Mutating a nanobody against a DUF6794 protein

The target was a DUF6794 domain-containing protein from Nitrosomonadales.

Target sequence: MIRPSSLHGAVGIIRATFPAEELQAWAAQPEGSAGGQAHFELGMWIRNNWVHGSGSPLATQIEKFAGVIDADQISAAIVKALWRVLNGLPCSEIEELVKPSQSRITLEWD

Starting nanobody, numbered sequentially along the chain: DVQLQASGGGSVQAGGSLRLSCVASQNILSFAYVGWYRQVPGSQRERVALIINDNPTYAGSVEGRFTISRDNAKNSIYLQMNNLKPEDSAVYYCRAVNKKSYWGQGTQVTVSS

The predicted pose of the binder on its target:
């Protein structure tokens, strides 16, 4: 399994792995309905392949940016990037999809 | 093309057990994930259990009662259903997903009070 190092790379792998018509049907829902944990099977697949175990460079980058963050939030960011691309929007940067944790912000001041 | 053949359904009393089987026409390790779904007439098909990268996951309503497994040598996926309840009555479909989504023909499970 290729382990992505960018949101663009992750979106490309997902589109090559899953049925295009099912991804398009899911993406036709409004962003609020499609984001987060809206696609259970895809979110679980992302976590099992790119977040848990050996992980991925992308998951590491998101964790470094966000600080205290769980696997569900990491996969939700990737799912949101996918939704955007399928709707003809630019794939967002990590900074646009994920907020740094309050714990991380506090440590930076200290 | 991939074919999935589901079997093992039937009628049982509440508290009973059934084991569903699904035989795939190709290597089940070639799929991104495999699993079981169920449908009551008039409702949407709902997820019951999945195997993704050797990791099983379950709907909350069946966790602790159902066990998904596979036998790679037989290209088969199983669902062991214990402590069955009337609300488990449905047509059960196996599913295998890669660039296409493949469904078995379904097998009826009926649980009476």
């Amino acid at each position: 399994m290729i382990r992505p190092s960018s949101l663009h790379g992750a979106v490309g792998i997902i589109r090559a792995t899953f049925p295009a018509e099912e991804l398009q049907a899911w993406a036709a829902q409004p962003e609020g309905s499609a984001g987060g944990q809206a696609h259970f099977e895809l979110g679980m697949w992302i976590r099992n392949n790119w977040v848990h175990g050996s992980g991925s460079p992308l998951a590491t980058q998101i964790e470094k940016f966000a600080g205290v963050i769980d696997a569900d939030q990491i996969s939700a960011a990737i799912v949101k990037a996918l939704w955007r691309v399928l709707n003809g929007l630019p794939c967002s940067e990590i900074e646009e999809l994920v907020k740094p944790s309050q714990s991380r912000i506090t440590l930076e001041w200290d | 093309d991939v074919q999935l053949q589901a079997s093992g359904g039937g009628s049982v009393q509440a508290g009973g057990s059934l084991r569903l089987s699904c035989v795939a026409s190709q290597n089940i390790l070639s799929f991104a994930y495999v699993g079981w779904y169920r449908q009551v007439p008039g409702s949407q098909r709902e997820r019951v259990a999945l195997i993704i990268n050797d990791n099983p996951t379950y709907a909350g309503s069946v966790e602790g009662r159902f066990t998904i497994s596979r036998d790679n040598a037989k290209n088969s996926i199983y669902l062991q259903m214990n402590n069955l309840k009337p609300e488990d009555s449905a047509v059960y479909y196996c599913r295998a997903v890669n660039k296409k989504s493949y469904w078995g023909q379904g097998t009826q499970v009926t649980v009476s009070s």

All structures and outcomes below are a structural model's predictions, plausible but untested by experiment.

The first mutant carried S101W, in the nanobody's CDR3 loop, and the mutation was expected to hurt badly. S101 had made a hydrogen bond to target E22, and with tryptophan there the nanobody could not be placed reliably. A small hydroxyl group suits a glutamate partner, and the bulky indole probably could not reproduce that bond. The starting sequence remained the working design.

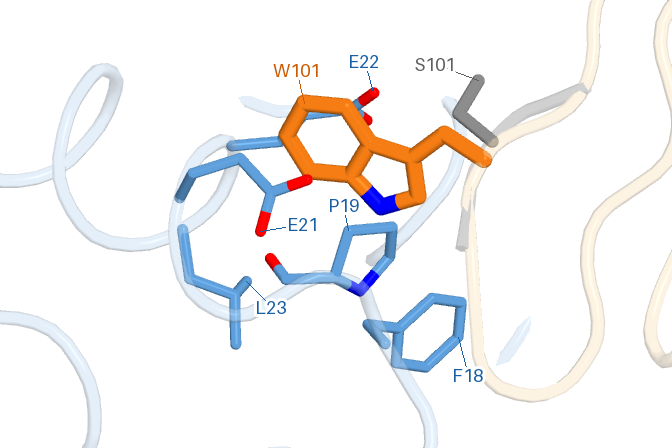
S101W laid onto the earlier pose, with the old side chain gray, the new one orange, and target residues including P19 and E22 blue. These views use one predicted model apiece and draw its polar contacts as dashes; some don't hold up in repeat predictions, and the text doesn't count them.

T57P, in CDR2, was expected to help. T57 had rested against target M44, whereas the proline made no lasting contact. The gains came elsewhere in the nanobody: framework residue R47 formed a salt bridge with target E41, N55 met target N48, and Y58 met target F40. Proline restricts the backbone, so it may have held its neighbours in a better position against the target's helical surface. T57P entered the working design.

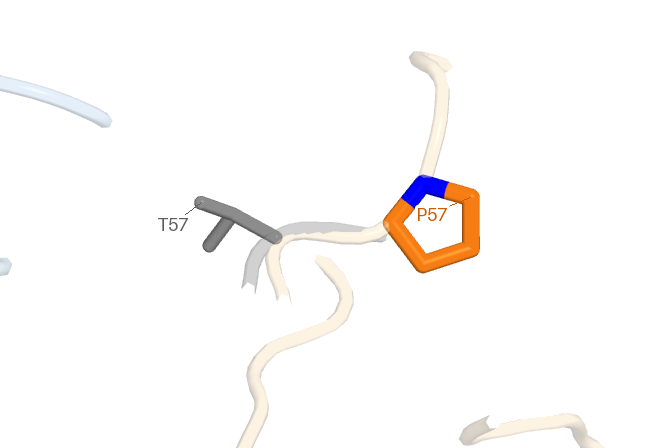
T57P, with the old nanobody laid onto the new pose and no target residue near enough to draw.

Enlarging a CDR1 aromatic with Y33W was expected to hurt severely. Y33 had lain against target F18 and E41, and the tryptophan kept these partners while also reaching target L42 and W45. The added contacts did not explain the result, although the larger ring may have fitted poorly beside the charged E41. Tyrosine was retained.

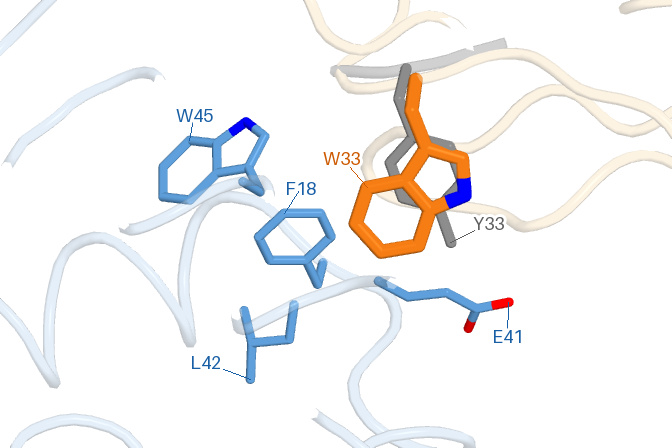
Y33W among target F18, E41, L42 and W45.

In CDR3, N98Y was expected to help. N98 had only grazed target T17, F18 and P19, but the tyrosine settled against T17. Nanobody A32 meanwhile lost its packing with target F18. A broad ring offers more packing surface than a short amide, which plausibly outweighed that loss. The working design now carried both T57P and N98Y.

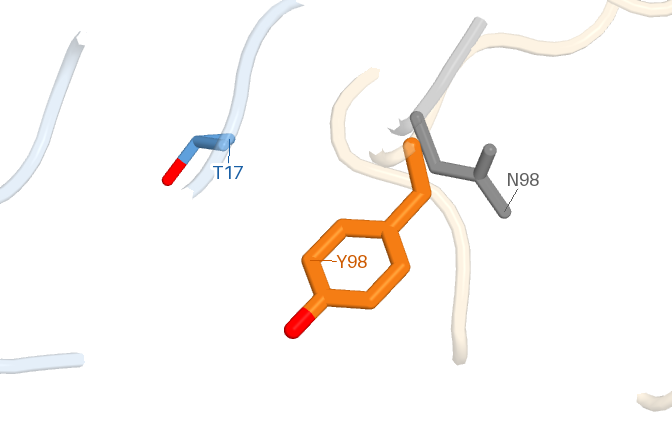
N98Y beside target T17.

The next mutant returned to CDR3 position 101 with S101L, which was expected to hurt greatly. No dependable binding arrangement emerged. Leucine is smaller than tryptophan, but its side chain cannot replace the serine's hydrogen bond to target E22. Together the two mutants suggested a need for a small polar residue here, and serine stayed.

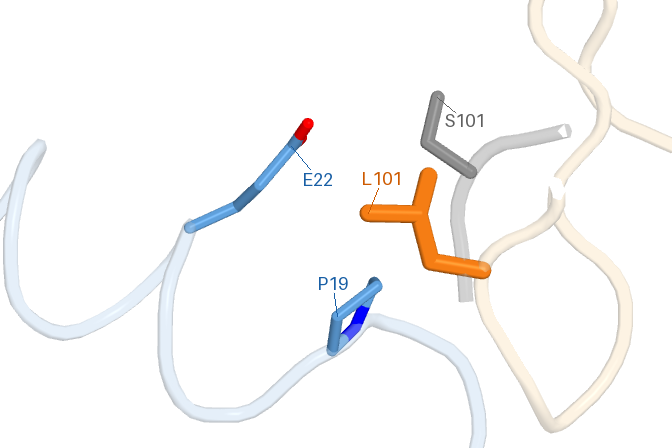
S101L with target P19 and E22.

N55G removed a CDR2 side chain and was expected to hurt considerably. N55 had leaned on target N48, while glycine held no stable contact. Nanobody I52 also lost its backbone hydrogen bond to N48, and a new hydrogen bond from nanobody N53 to target W45 evidently did not compensate. The missing side chain and glycine's flexibility may both have unsettled the loop. The mutation was dropped.

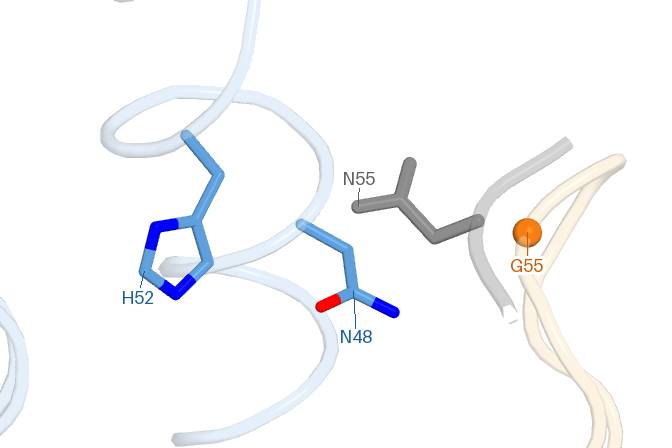
N55G near target N48 and H52.

Also in CDR2, Y58R was expected to hurt a great deal. In the working design, Y58 covered target F40 and M44, a hydrophobic pair well suited to an aromatic ring. Arginine kept only the M44 contact and brought its positive charge close to the nanobody's own R47. The pose shifted, and the backbone bond from nanobody I52 to target N48 disappeared. Lost packing and charge repulsion probably both contributed, and the mutant was set aside.

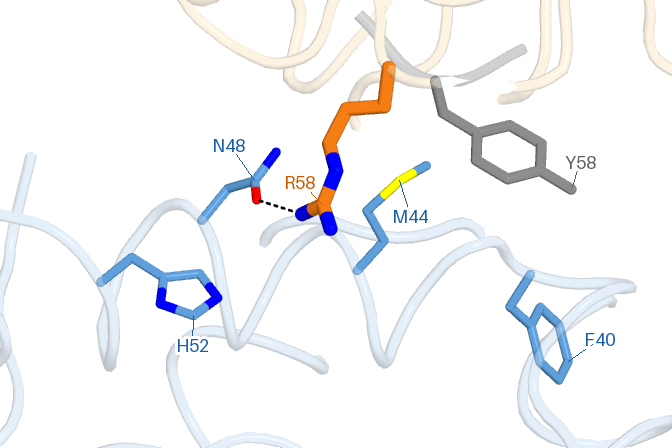
Y58R with target F40, M44, N48 and H52.

The CDR1 mutation A32E was expected to hurt badly. A32 had been only in glancing contact with target T17 and W45, yet the glutamate mutant had no credible placement on the target. A longer, charged side chain may have been hard to accommodate beside that tryptophan. Light contact evidently did not make a position free to change, and alanine was kept.

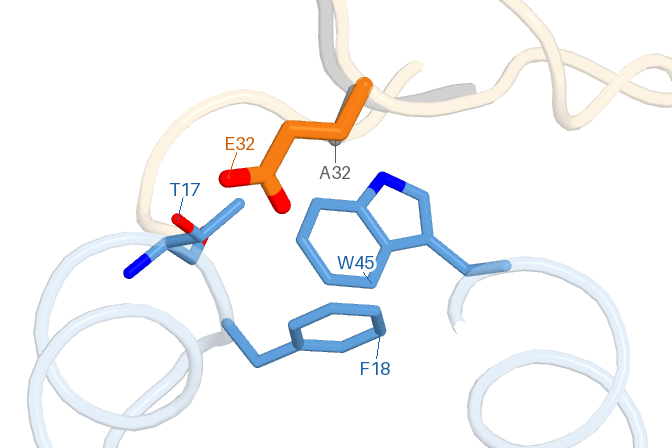
A32E laid onto the earlier pose, near target T17, F18 and W45.

Introducing a proline into CDR2 with Y58P was expected to hurt severely. It removed the ring that had covered target F40 and M44, and the model found no convincing complex. Proline had been favorable next door at position 57, but here it probably sacrificed useful packing and may also have distorted the backbone. The working design was unchanged.

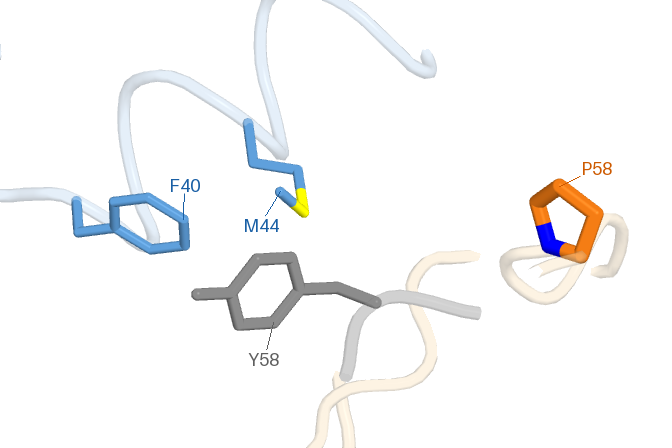
Y58P superimposed on the earlier pose, with target F40 and M44.

K99T, in CDR3, was expected to hurt greatly. The backbone of K99 had formed a hydrogen bond with the backbone of target T17. The mutant adopted a different pose, in which T99 merely brushed target R84 and E93. Although a backbone bond does not use the side chain directly, threonine branches close to the main chain and may have disfavored the required conformation. Lysine remained.

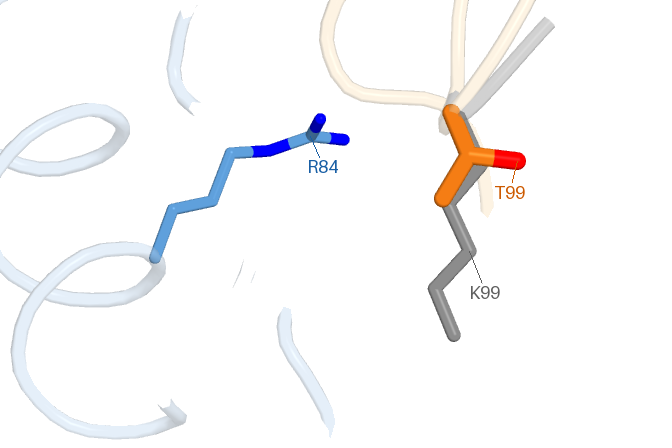
K99T near target R84, with the old nanobody laid onto the new pose.

At the same position, K99V was expected to hurt badly too. In place of a complex with the backbone bond to target T17, there was no trustworthy pose. Valine shares threonine's branched shape, which fitted the same explanation. Both mutations also removed a positive charge, however, so shape and charge could not be separated. Valine was not carried forward.

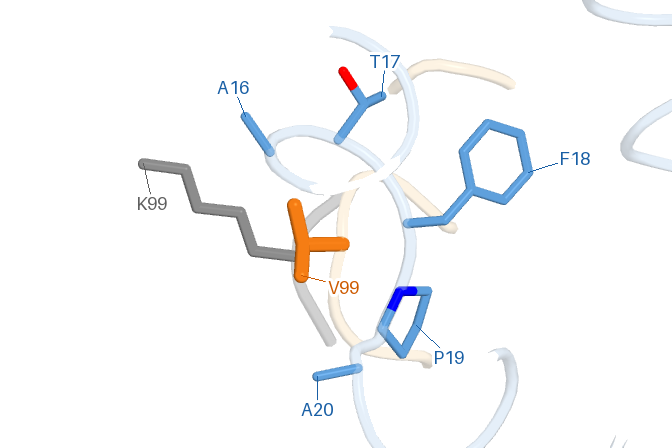
K99V laid onto the earlier pose, alongside target residues A16 to A20.

The CDR2 mutation I52P was expected to hurt substantially. I52 had nestled against target M44, W45 and N48, with its backbone hydrogen-bonded to N48. Proline still touched M44 and N48 but lost W45 and the hydrogen bond. The pose moved, separating nanobody L50 and Y58 from target F40, and nanobody N55 from target N48. Proline's constrained ring and lack of an amide hydrogen probably disrupted the whole segment, and isoleucine was retained.

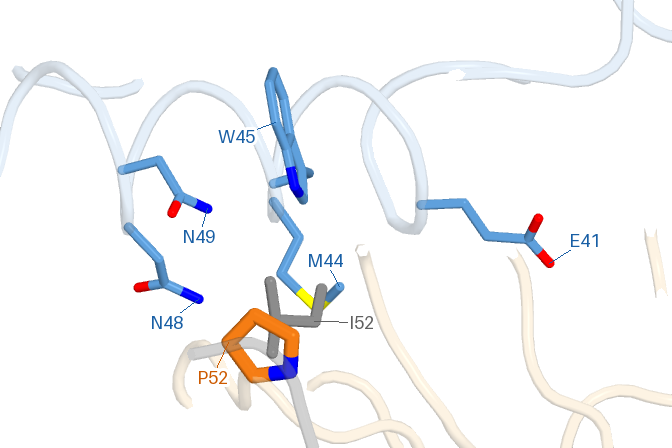
I52P with target residues including M44, W45 and N48.

Y33F, which removed a hydroxyl group from CDR1, was expected to hurt severely. The ring that had met target F18 and E41 was still present, yet the nanobody could no longer be positioned with confidence. Those packing contacts did not account for so large an effect, though the hydroxyl may have suited the polar surroundings of E41. With both tryptophan and phenylalanine disfavored, tyrosine stayed.

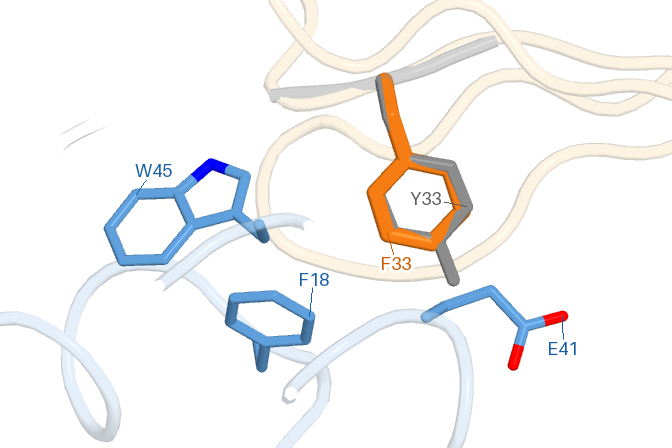
Y33F superimposed on the earlier pose, with target F18, E41 and W45.

N55V, in CDR2, was expected to make little difference. Valine rested against target N48 much as asparagine had. Set beside the glycine mutant, this suggested that the position needed a side chain for packing or for restraining the loop, while the amide itself was dispensable. With no clear gain, the working design kept N55.

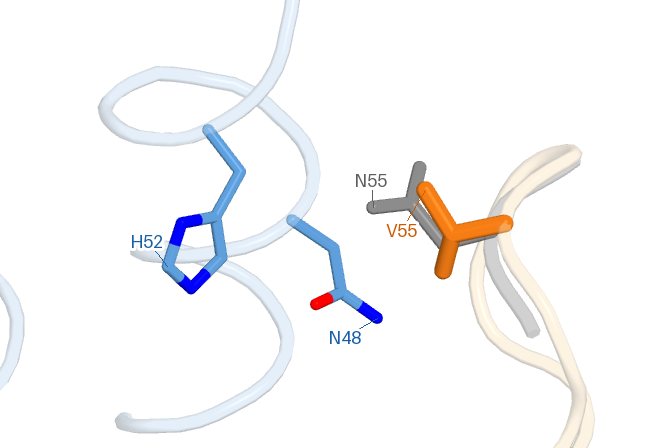
N55V near target N48 and H52.

Reversing a CDR3 charge with R95D was expected to hurt greatly. R95 had formed salt bridges with target E22 and E41, and the aspartate mutant yielded no reliable complex. The long, positive arginine could link acidic residues from separate helices. A short, negative side chain would lose those attractions and probably repel the same partners, so arginine was kept.

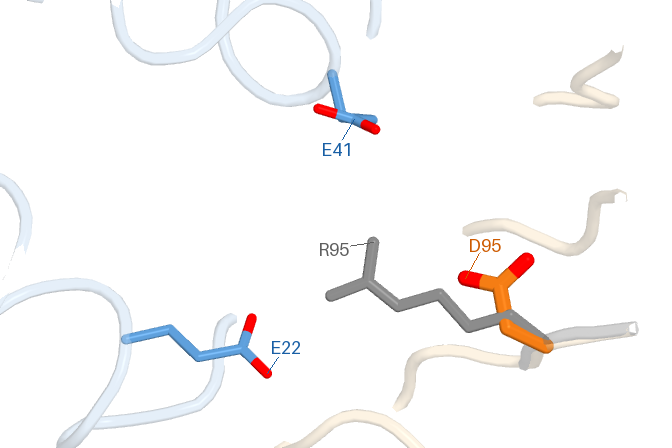
R95D laid onto the earlier pose, with target E22 and E41.

Y58V, in CDR2, was expected to hurt badly. Valine preserved the tyrosine's contact with target M44 but not with F40, and nanobody I52 lost its backbone bond to target N48. Arginine had produced the same losses, so an added charge was not needed to cause them. All the substitutions at position 58 pointed to a need for the tyrosine's broad ring, and the mutation was discarded.

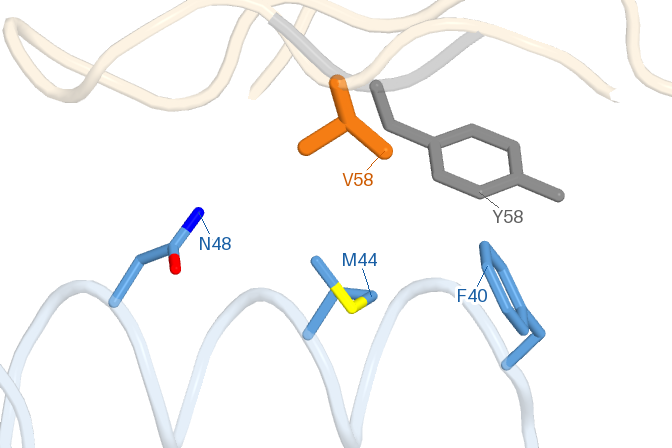
Y58V with target F40, M44 and N48.

The best design overall carried T57P and N98Y. Together they were expected to help greatly relative to the starting nanobody, and the interface was predicted with confidence.

Final sequence: DVQLQASGGGSVQAGGSLRLSCVASQNILSFAYVGWYRQVPGSQRERVALIINDNPPYAGSVEGRFTISRDNAKNSIYLQMNNLKPEDSAVYYCRAVYKKSYWGQGTQVTVSS

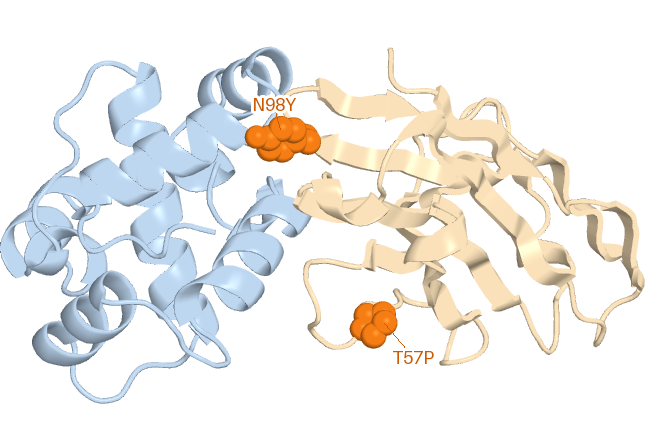
The final complex, with the target pale blue, the nanobody pale orange, and the side chains changed by T57P and N98Y as orange spheres.

The predictions favored a binder that met the target's acidic E22 and E41 with positive charges and hydrogen bond donors. Nanobody R95 bridged both, R47 and Y37 engaged E41, and the small hydroxyl of S101 bonded to E22. The target's helical surface at F40, M44, W45 and N48 called for hydrophobic packing from nanobody L50, I52 and the aromatic Y58, along with the I52 backbone bond to N48 and a hydrogen bond from nanobody N53 to target N49. In the same loop, proline was preferred to threonine at 57, and either asparagine or valine served at 55. Along target T17 to P19, the favored binder had tyrosines at 33 and 98, V97 against P19, and K99 pairing its backbone with T17.

The changes to avoid in the binder, on these predictions, were a negative charge at 32 or 95, a bulky hydrophobic residue at 101, threonine or valine at 99, glycine at 55, and proline at 52 or 58. The tyrosines at 33 and 58 were best left alone, and at 33 even other aromatic residues were poor substitutes.